Engineer: The surface this antibody Fv covers is two helical stretches and the C-terminal tail of its target, a DUF4325 domain-containing protein.

The target is: MVINLIDILPGAYTGEQGQVVYDMLSGHLKGGRNVTISFAGIDIATSAFVNAAFVPLLQIMALEEIKTNLKIVNSTKQINDMIKMRLTREAAREAA

The starting Fv is: VH: QVQLVQSGAEVKKPGSSVKVSCKASGYSFGSYVMHWVRQAPGQGLEWMGIIAAAFDAPYYNQRFKGRVTITADESTSTAYMELSSLRSEDTAVYYCARLPSVRSPDEYWGQGTLVTVSS VL: DIVMTQTPLSLSVTPGQPASISCRSSQSLLSSRGNNLLHWYLQKPGQSPQLLIYKASNRASGVPDRFSGSGSGTDFTLKISRVEAEDVGVYYCMQNLDVPFTFGQGTKLEIK

Predicted starting complex, target first:
Amino acid sequence: MVINLIDILPGAYTGEQGQVVYDMLSGHLKGGRNVTISFAGIDIATSAFVNAAFVPLLQIMALEEIKTNLKIVNSTKQINDMIKMRLTREAAREAA
Amino acid sequence: QVQLVQSGAEVKKPGSSVKVSCKASGYSFGSYVMHWVRQAPGQGLEWMGIIAAAFDAPYYNQRFKGRVTITADESTSTAYMELSSLRSEDTAVYYCARLPSVRSPDEYWGQGTLVTVSS
Amino acid sequence: DIVMTQTPLSLSVTPGQPASISCRSSQSLLSSRGNNLLHWYLQKPGQSPQLLIYKASNRASGVPDRFSGSGSGTDFTLKISRVEAEDVGVYYCMQNLDVPFTFGQGTKLEIK
């Protein structure tokens, strides 16, 4: 399944925009299915967006499962670094 | 059975570098972050940083910025911590650890690696 | 950085008596999910640290129920209802709310 973000969002700025992305991808990823997210046309993502879209995946799947099943394409270095940093930090927080 | 086995003790001269290894077994290495913590003789615990091996994504305590490099090799389930420009105050026991996290309350520590920095 | 301050730094206790260790953080450790991200570790002489209490009040696996944790926000307490000889060592509080993660300076517990 491929999701082109600019087709469904004006940008990657808000937690509400991030929640839309999480709702679309979580059901597919929870079932072990692959999802590709394209950031074509989006140069910057905020921490509010990433924290809502991707970080909650750690409640339902491990880091290795995210790496295997979620593909990010057409993203800038800023977006890639933000996603990796936020996932790494959150994976180190809160005991289950 | 989970184990974190660290490399042996090292004696280093000021200005050199040390690289400590931590081999994990008994769990999915890429599924959890690895922490590095040090303890100078007679002193408390100091957090140095973490790595998410799945993403090759380290995060460092800024106190060590520019001197610490944390890496991981998923194929060997081994994490590494390298500290450069060593000073006598870097003499410490260095631990790797898997600490309680969003995915698990379990914790495991390596046995520690003594690094002694002296001329 | 979040500063973690423990009191006392040293504690000498007669076996069978209670002990109490305080930890204060420079800012609230309450996460957006409502959890206090404050943990207690014991380092026995010559050993690696071991987890006693996570998220302020939850005992780790295998930890005796004479250990209890309490507190919220910035003020936290570890209590031992009856100290035993095996409880000797250094107790650390630690926060993982924000990077860099930080420890208290430690409280050394001895038997008198």
């Amino acid at each position: 399944m491929v999701i082109n973000l600019i087709d469904i969002l004006p940008g990657a700025y808000t937690g509400e925009q991030g929640q839309v992305v999480y709702d679309m991808l979580s059901g597919h990823l929870k079932g072990g299915r692959n999802v590709t997210i394209s950031f074509a046309g989006i140069d910057i993502a905020t921490s509010a967006f990433v924290n809502a879209a991707f970080v909650p995946l750690l409640q339902i799947m491990a880091l290795e499962e995210i790496k295997t099943n979620l593909k990010i394409v057409n993203s800038t270095k800023q977006i890639n670094d933000m996603i990796k940093m936020r996932l790494t930090r959150e994976a180190a927080r809160e005991a289950a | 059975q989970v184990q974190l086995v660290q490399s042996g003790a090292e004696v280093k001269k000021p200005g050199s570098s040390v690289k400590v290894s931590c081999k994990a077994s008994g769990y999915s290495f890429g599924s959890y972050v690895m922490h590095w913590v040090r303890q100078a003789p007679g002193q408390g615990l100091e957090w140095m940083g973490i790595i998410a091996a799945a993403f090759d994504a380290p995060y460092y305590n800024q106190r060590f910025k520019g001197r610490v490099t944390i890496t991981a090799d998923e194929s060997t389930s081994t994490a590494y911590m390298e500290l450069s420009s060593l000073r006598s105050e870097d003499t410490a026991v260095y631990y790797c650890a898997r600490l309680p996290s969003v995915r698990s309350p379990d914790e495991y520590w390596g046995q520690g690696t003594l690094v002694t920095v002296s001329s | 950085d979040i500063v973690m301050t423990q009191t006392p730094l040293s504690l000498s206790v007669t076996p069978g008596q209670p002990a109490s260790i305080s930890c204060r953080s420079s800012q609230s450790l309450l996460s957006s999910r409502g959890n206090n991200l404050l943990h207690w570790y014991l380092q026995k002489p010559g050993q690696s640290p071991q987890l006693l209490i996570y998220k302020a009040s939850n005992r780790a696996s295998g930890v005796p129920d004479r250990f209890s944790g309490s507190g919220s926000g910035t003020d936290f307490t570890l209590k031992i209802s009856r100290v035993e000889a095996e409880d000797v060592g250094v107790y650390y509080c630690m926060q993982n709310l924000d990077v860099p993660f930080t420890f208290g300076q430690g409280t050394k517990l001895e038997i008198k």

Analyst: Every structure and binding outcome here is a computer prediction, not a measurement. Binder residues carry HC or LC, for heavy or light chain, and unprefixed residues are the target's. Numbering is sequential along each chain.

Engineer: What is the net effect of HC V33H, HC S104W and LC N96Y on the starting design?

Analyst: A large predicted loss in binding. Originally HC V33 rests against A91 and A92, and LC N96 hydrogen-bonds to the A92 backbone. Rings may crowd that spot, but the variant has no reliable pose to check.

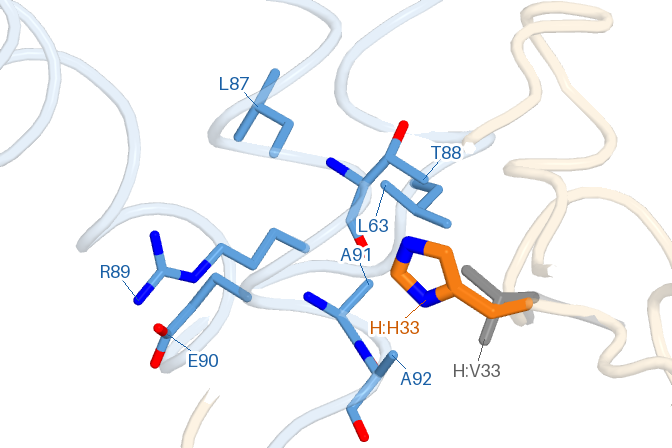
HC V33H overlaid on the earlier pose near A91 and A92, with the old side chain gray, the new orange and target residues blue. The close-ups each come from a single predicted structure, whose polar contacts are dashed; only those that persist from model to model count as bonds in the text.

Engineer: Do HC V33G, HC Y59L and LC L97E leave binding intact?

Analyst: No, predicted binding suffers badly. LC E97 gains a salt bridge to R93, but HC L59 trades M85 for T88 and R89, and HC G33 gives up A91 and A92. Lost packing may outweigh the new charge pair.

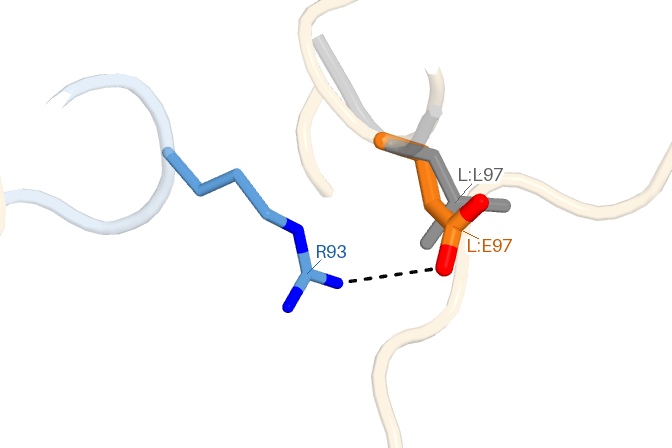
LC L97E with target R93.

Engineer: With HC F55N, LC D98N and LC F101Y, which way would binding move?

Analyst: Sharply downward, the prediction says, with no trustworthy pose. HC F55 normally lies against L63, I66, K67, K84 and L87, while LC D98 pairs with R89. Asparagine probably replaces neither the nonpolar ring nor the charge.

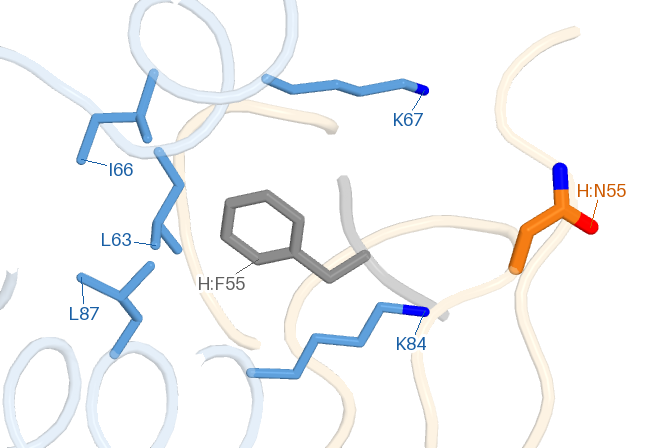
HC F55N overlaid on the earlier pose among L63, I66, K67, K84 and L87.

Engineer: Is the effect of HC G30N, HC I50H and HC Y59V on affinity positive, negative or null?

Analyst: Strongly negative, as modelled. HC V59 still meets M85, but HC N30 lacks glycine's backbone bond to E64, and HC H50 only grazes T88, where isoleucine packs. Either loss could matter.

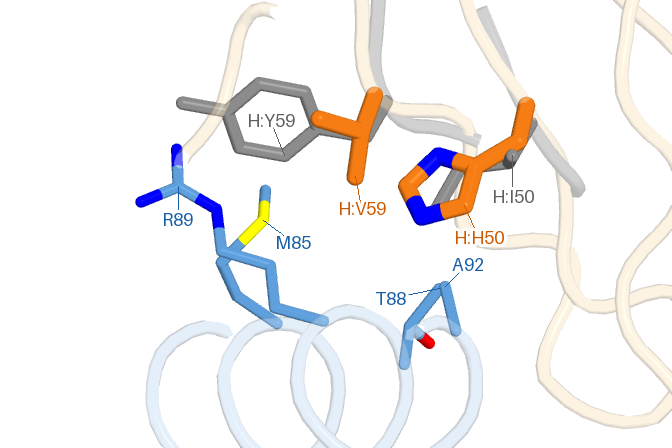
HC I50H and HC Y59V with M85, T88, R89 and A92.

Engineer: What is the net result of HC A52S, HC V102L and HC R103Y?

Analyst: A loss in predicted binding. HC S52 keeps T88. HC L102 shifts from A91 to L58 and loses a backbone bond to R93, while HC Y103 exchanges arginine's bonds to the L58 and Q59 backbones for one to M61. The loop may fit less well.

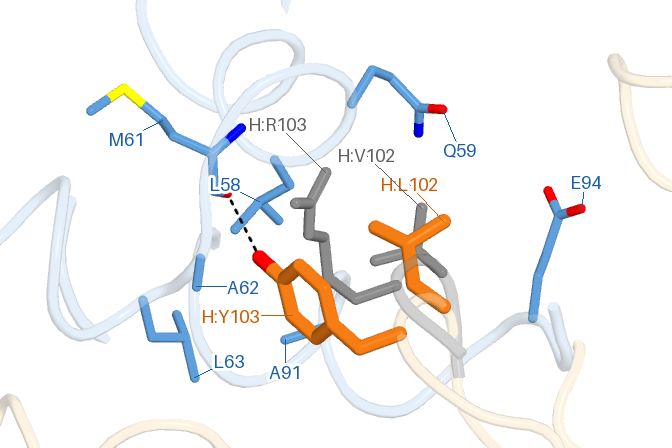
HC V102L and HC R103Y with L58, Q59, M61, A91 and E94.

Engineer: Does binding hold with HC S31K and LC F101Y?

Analyst: No, it is predicted to fall steeply. HC K31 reaches A62 and LC Y101 keeps A92, but backbone bonds from HC S101 to A96 and HC V102 to E94 disappear. Perhaps the added hydroxyl disturbs the tail.

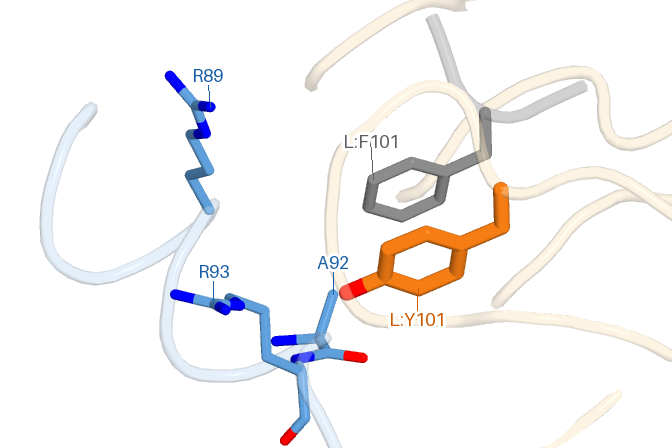
LC F101Y with R89, A92 and R93.

Engineer: Suppose the starting design acquires HC E107D and LC L97F. Where does binding go?

Analyst: Upward, by prediction, so this becomes the current lead. HC position 107 has no stable target contact either way, and LC F97 keeps leucine's backbone bond to R93. LC R33 gains Q59, while HC R103 loses its bonds to L58 and Q59. These contacts don't explain the gain.

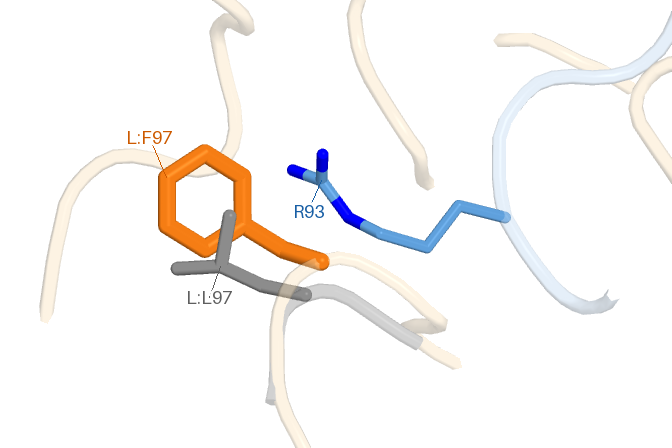
LC L97F with target R93.

Engineer: Are LC L37F, LC V99I and LC F101I positive, negative or null for affinity?

Analyst: Strongly negative in the prediction. LC F37 adds A95 and LC I99 keeps R89, but LC I101 nearly loses A92. Hydrogen bonds to E94 and A96 also go, suggesting a poorly seated tail.

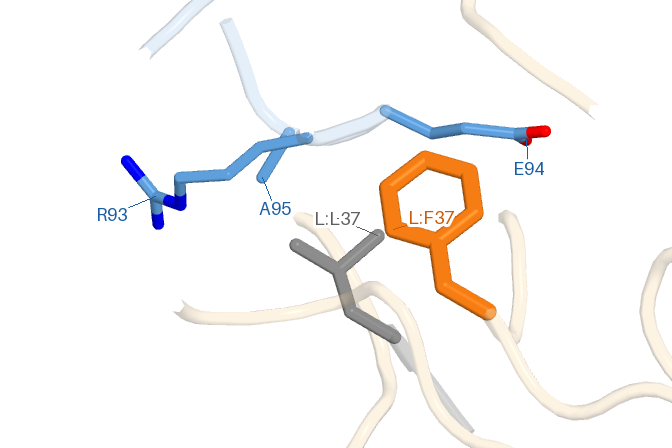
LC L37F with R93, E94 and A95.

Engineer: What do HC A57W and HC V102R do on balance?

Analyst: They bring a large computed loss. HC W57 spreads from K84 to D81, M85 and T88, and HC R102 pairs with E90. However, HC R103 leaves M61, and LC R33 leaves Q59 and E94. The added bulk may displace useful neighbours.

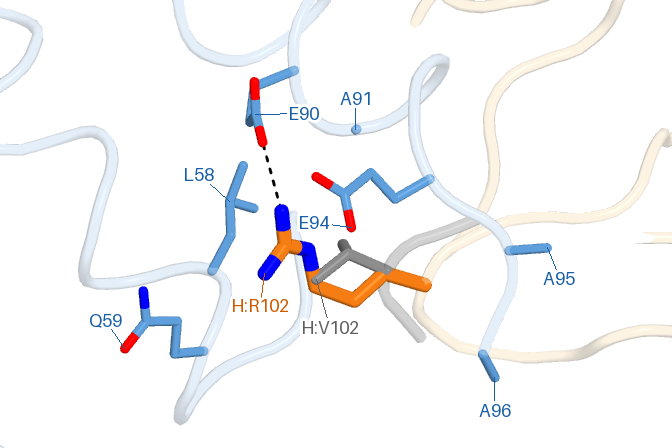
HC V102R with L58, Q59, E90 and E94.

Engineer: Do HC P58A, LC S31N and LC F101L preserve binding?

Analyst: Yes, predicted binding is essentially untouched, and the current lead stays. HC position 58 remains peripheral, LC N31 bonds to E94 through that residue's backbone, and LC L101 still covers A92. Leucine apparently can stand in for the ring.

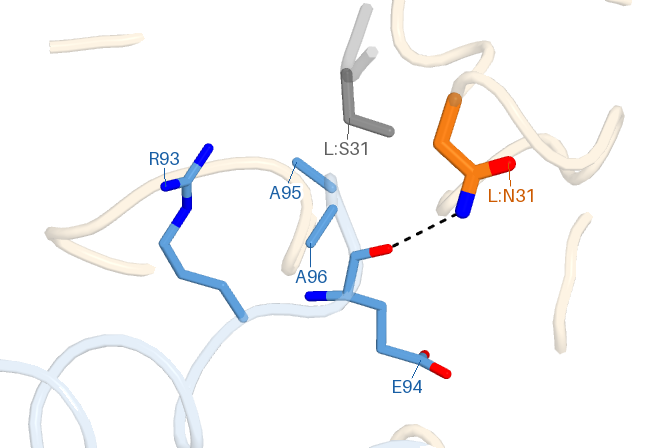
LC S31N with the target's R93 through A96.

Engineer: Which direction would HC Y32L and LC N96D take binding?

Analyst: Far downward, as computed, and the pose is uncertain. In the current lead HC Y32 only brushes L63, whereas LC N96 bonds to the A92 backbone and touches R93. Aspartate cannot donate a side-chain hydrogen bond and might repel E94.

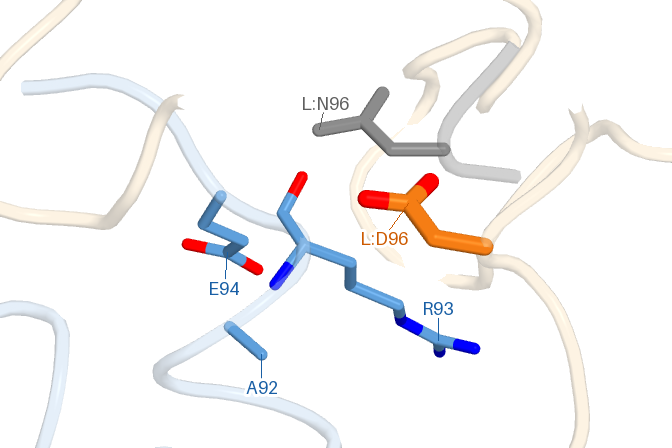
LC N96D with A92, R93 and E94.

Engineer: Is the effect of HC A57T and HC P100I positive, negative or null?

Analyst: Null for predicted affinity, so neither is kept. HC T57 touches K84 as alanine does, and HC I100 firms up a glancing contact with A95, apparently to little benefit.

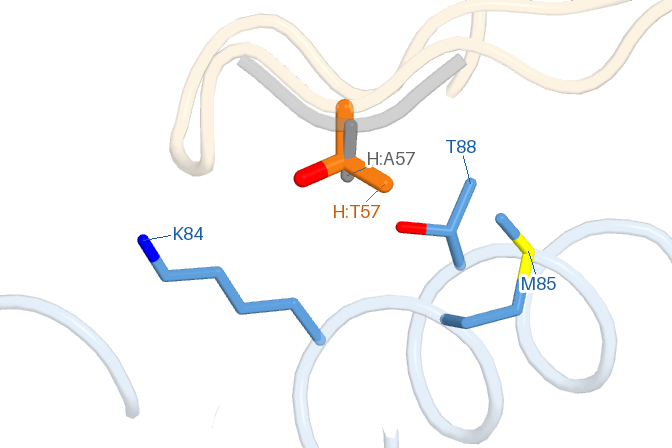
HC A57T with K84, M85 and T88.

Engineer: What is the net effect of HC S104W, LC S31E and LC F101Y?

Analyst: A large expected loss, without a dependable pose. LC S31 hydrogen-bonds to E94 in the current lead, so glutamate could set like charges together. The other changes sit by A96 and A92, and both appear in earlier losing designs, so blame stays uncertain.

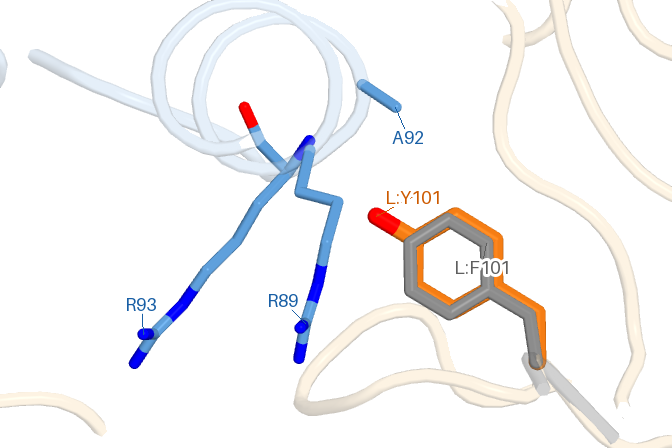
LC F101Y beside R89, A92 and R93.

Engineer: Is binding intact after HC V102H, HC R103I and LC S31H?

Analyst: No, modelled binding weakens. HC H102 bonds to M61 and A91 instead of E94, HC I103 loses M61, and LC H31 lacks serine's bond to E94. A looser hold on E94 is a plausible cause.

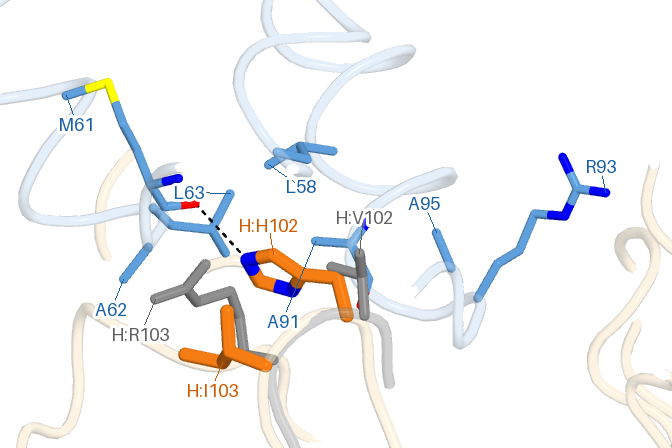
HC V102H and HC R103I with L58, M61, A62 and A91.

Engineer: If the current lead takes HC G30D, HC F55Y and LC K55F, where does binding move?

Analyst: Steeply downward, by prediction. HC D30 keeps the backbone bond to E64 but puts an acid beside it. HC Y55 gains a bond to the K67 backbone and loses I66. LC F55 forfeits lysine's bonds to the A95 and A96 backbones. Any of these could contribute.

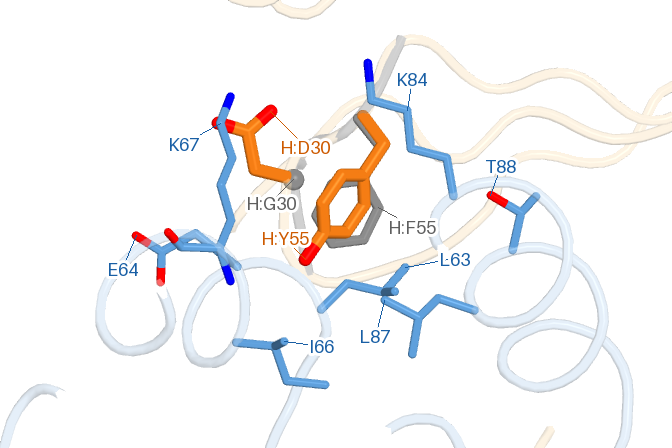
HC F55Y and HC G30D with L63, E64, I66, K67, K84 and L87.

Engineer: Do HC A57T, LC S31N and LC L37P come out positive, negative or null?

Analyst: Positive for predicted affinity, and all three join the current lead. HC T57 extends from K84 to M85 and T88, while LC N31 and LC P37 keep contact with E94. HC S101 takes over the E94 backbone bond from HC V102 and gains A92. The first two changes also appear in neutral designs, so proline may help reseat the tail, but nothing isolates it.

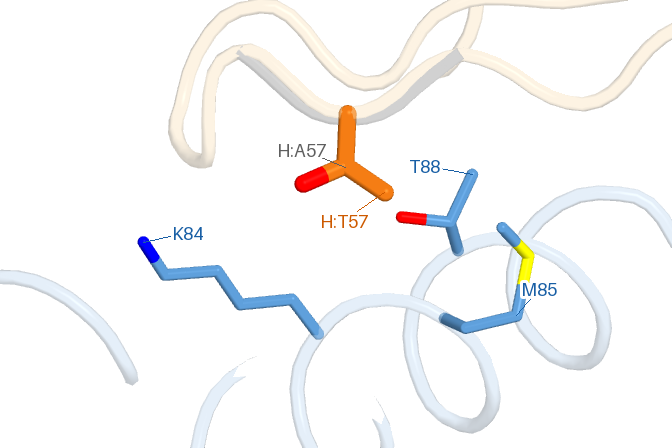
HC A57T beside K84, M85 and T88.

Engineer: What do HC P58A and LC R33K add up to?

Analyst: No net effect on computed binding, so neither is adopted. HC position 58 still just skims M85. LC K33 keeps the E94 salt bridge and swaps the one with E90 for a hydrogen bond to Q59, seemingly an even trade.

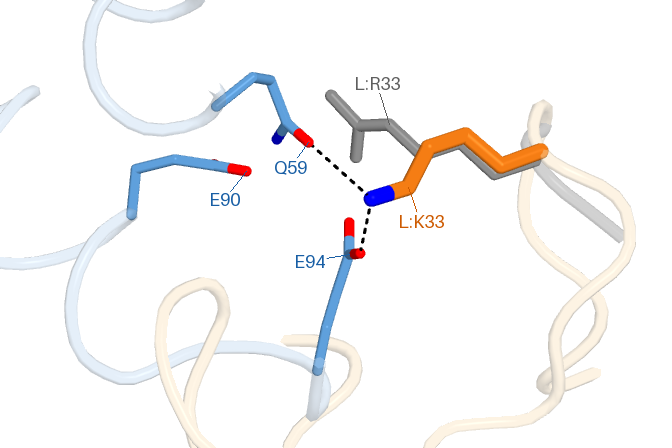
LC R33K with Q59, E90 and E94.

Engineer: Which design is best overall?

Analyst: The one carrying HC A57T, HC E107D, LC S31N, LC L37P and LC L97F. It is predicted to bind far better than the start, with a confidently modelled interface.

Its sequence is: VH: QVQLVQSGAEVKKPGSSVKVSCKASGYSFGSYVMHWVRQAPGQGLEWMGIIAAAFDTPYYNQRFKGRVTITADESTSTAYMELSSLRSEDTAVYYCARLPSVRSPDDYWGQGTLVTVSS VL: DIVMTQTPLSLSVTPGQPASISCRSSQSLLNSRGNNPLHWYLQKPGQSPQLLIYKASNRASGVPDRFSGSGSGTDFTLKISRVEAEDVGVYYCMQNFDVPFTFGQGTKLEIK

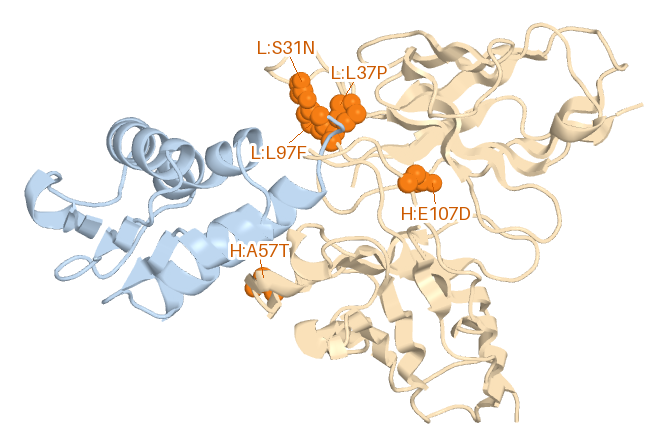
The final complex, with the target pale blue, the binder pale orange and side chains that differ from the start as orange spheres.

Engineer: So what does this target want from a binder?

Analyst: The changes come in groups, so single-position lessons are inferences. On the helices, the predictions favor nonpolar packing: HC F55 against L63, I66 and L87, HC V33 and HC I50 over T88, A91 and A92, and phenylalanine or leucine at LC position 101. A modest side chain such as threonine suits HC position 57.

Around that patch, they favor complementary charges, with LC D98 facing R89, HC E74 facing K67, and arginine or lysine at LC position 33 facing E94. The tail appears best held by hydrogen bonds from serine or asparagine at LC position 31, from LC N96 and LC K55, and from the backbone of HC S101 and HC V102.

They lean against acids near E64 or E94, larger residues at HC position 102, more polar replacements for HC F55, and tyrosine at LC position 101. Above all, they disfavor buying a new contact at the cost of the hold on A92 through A96.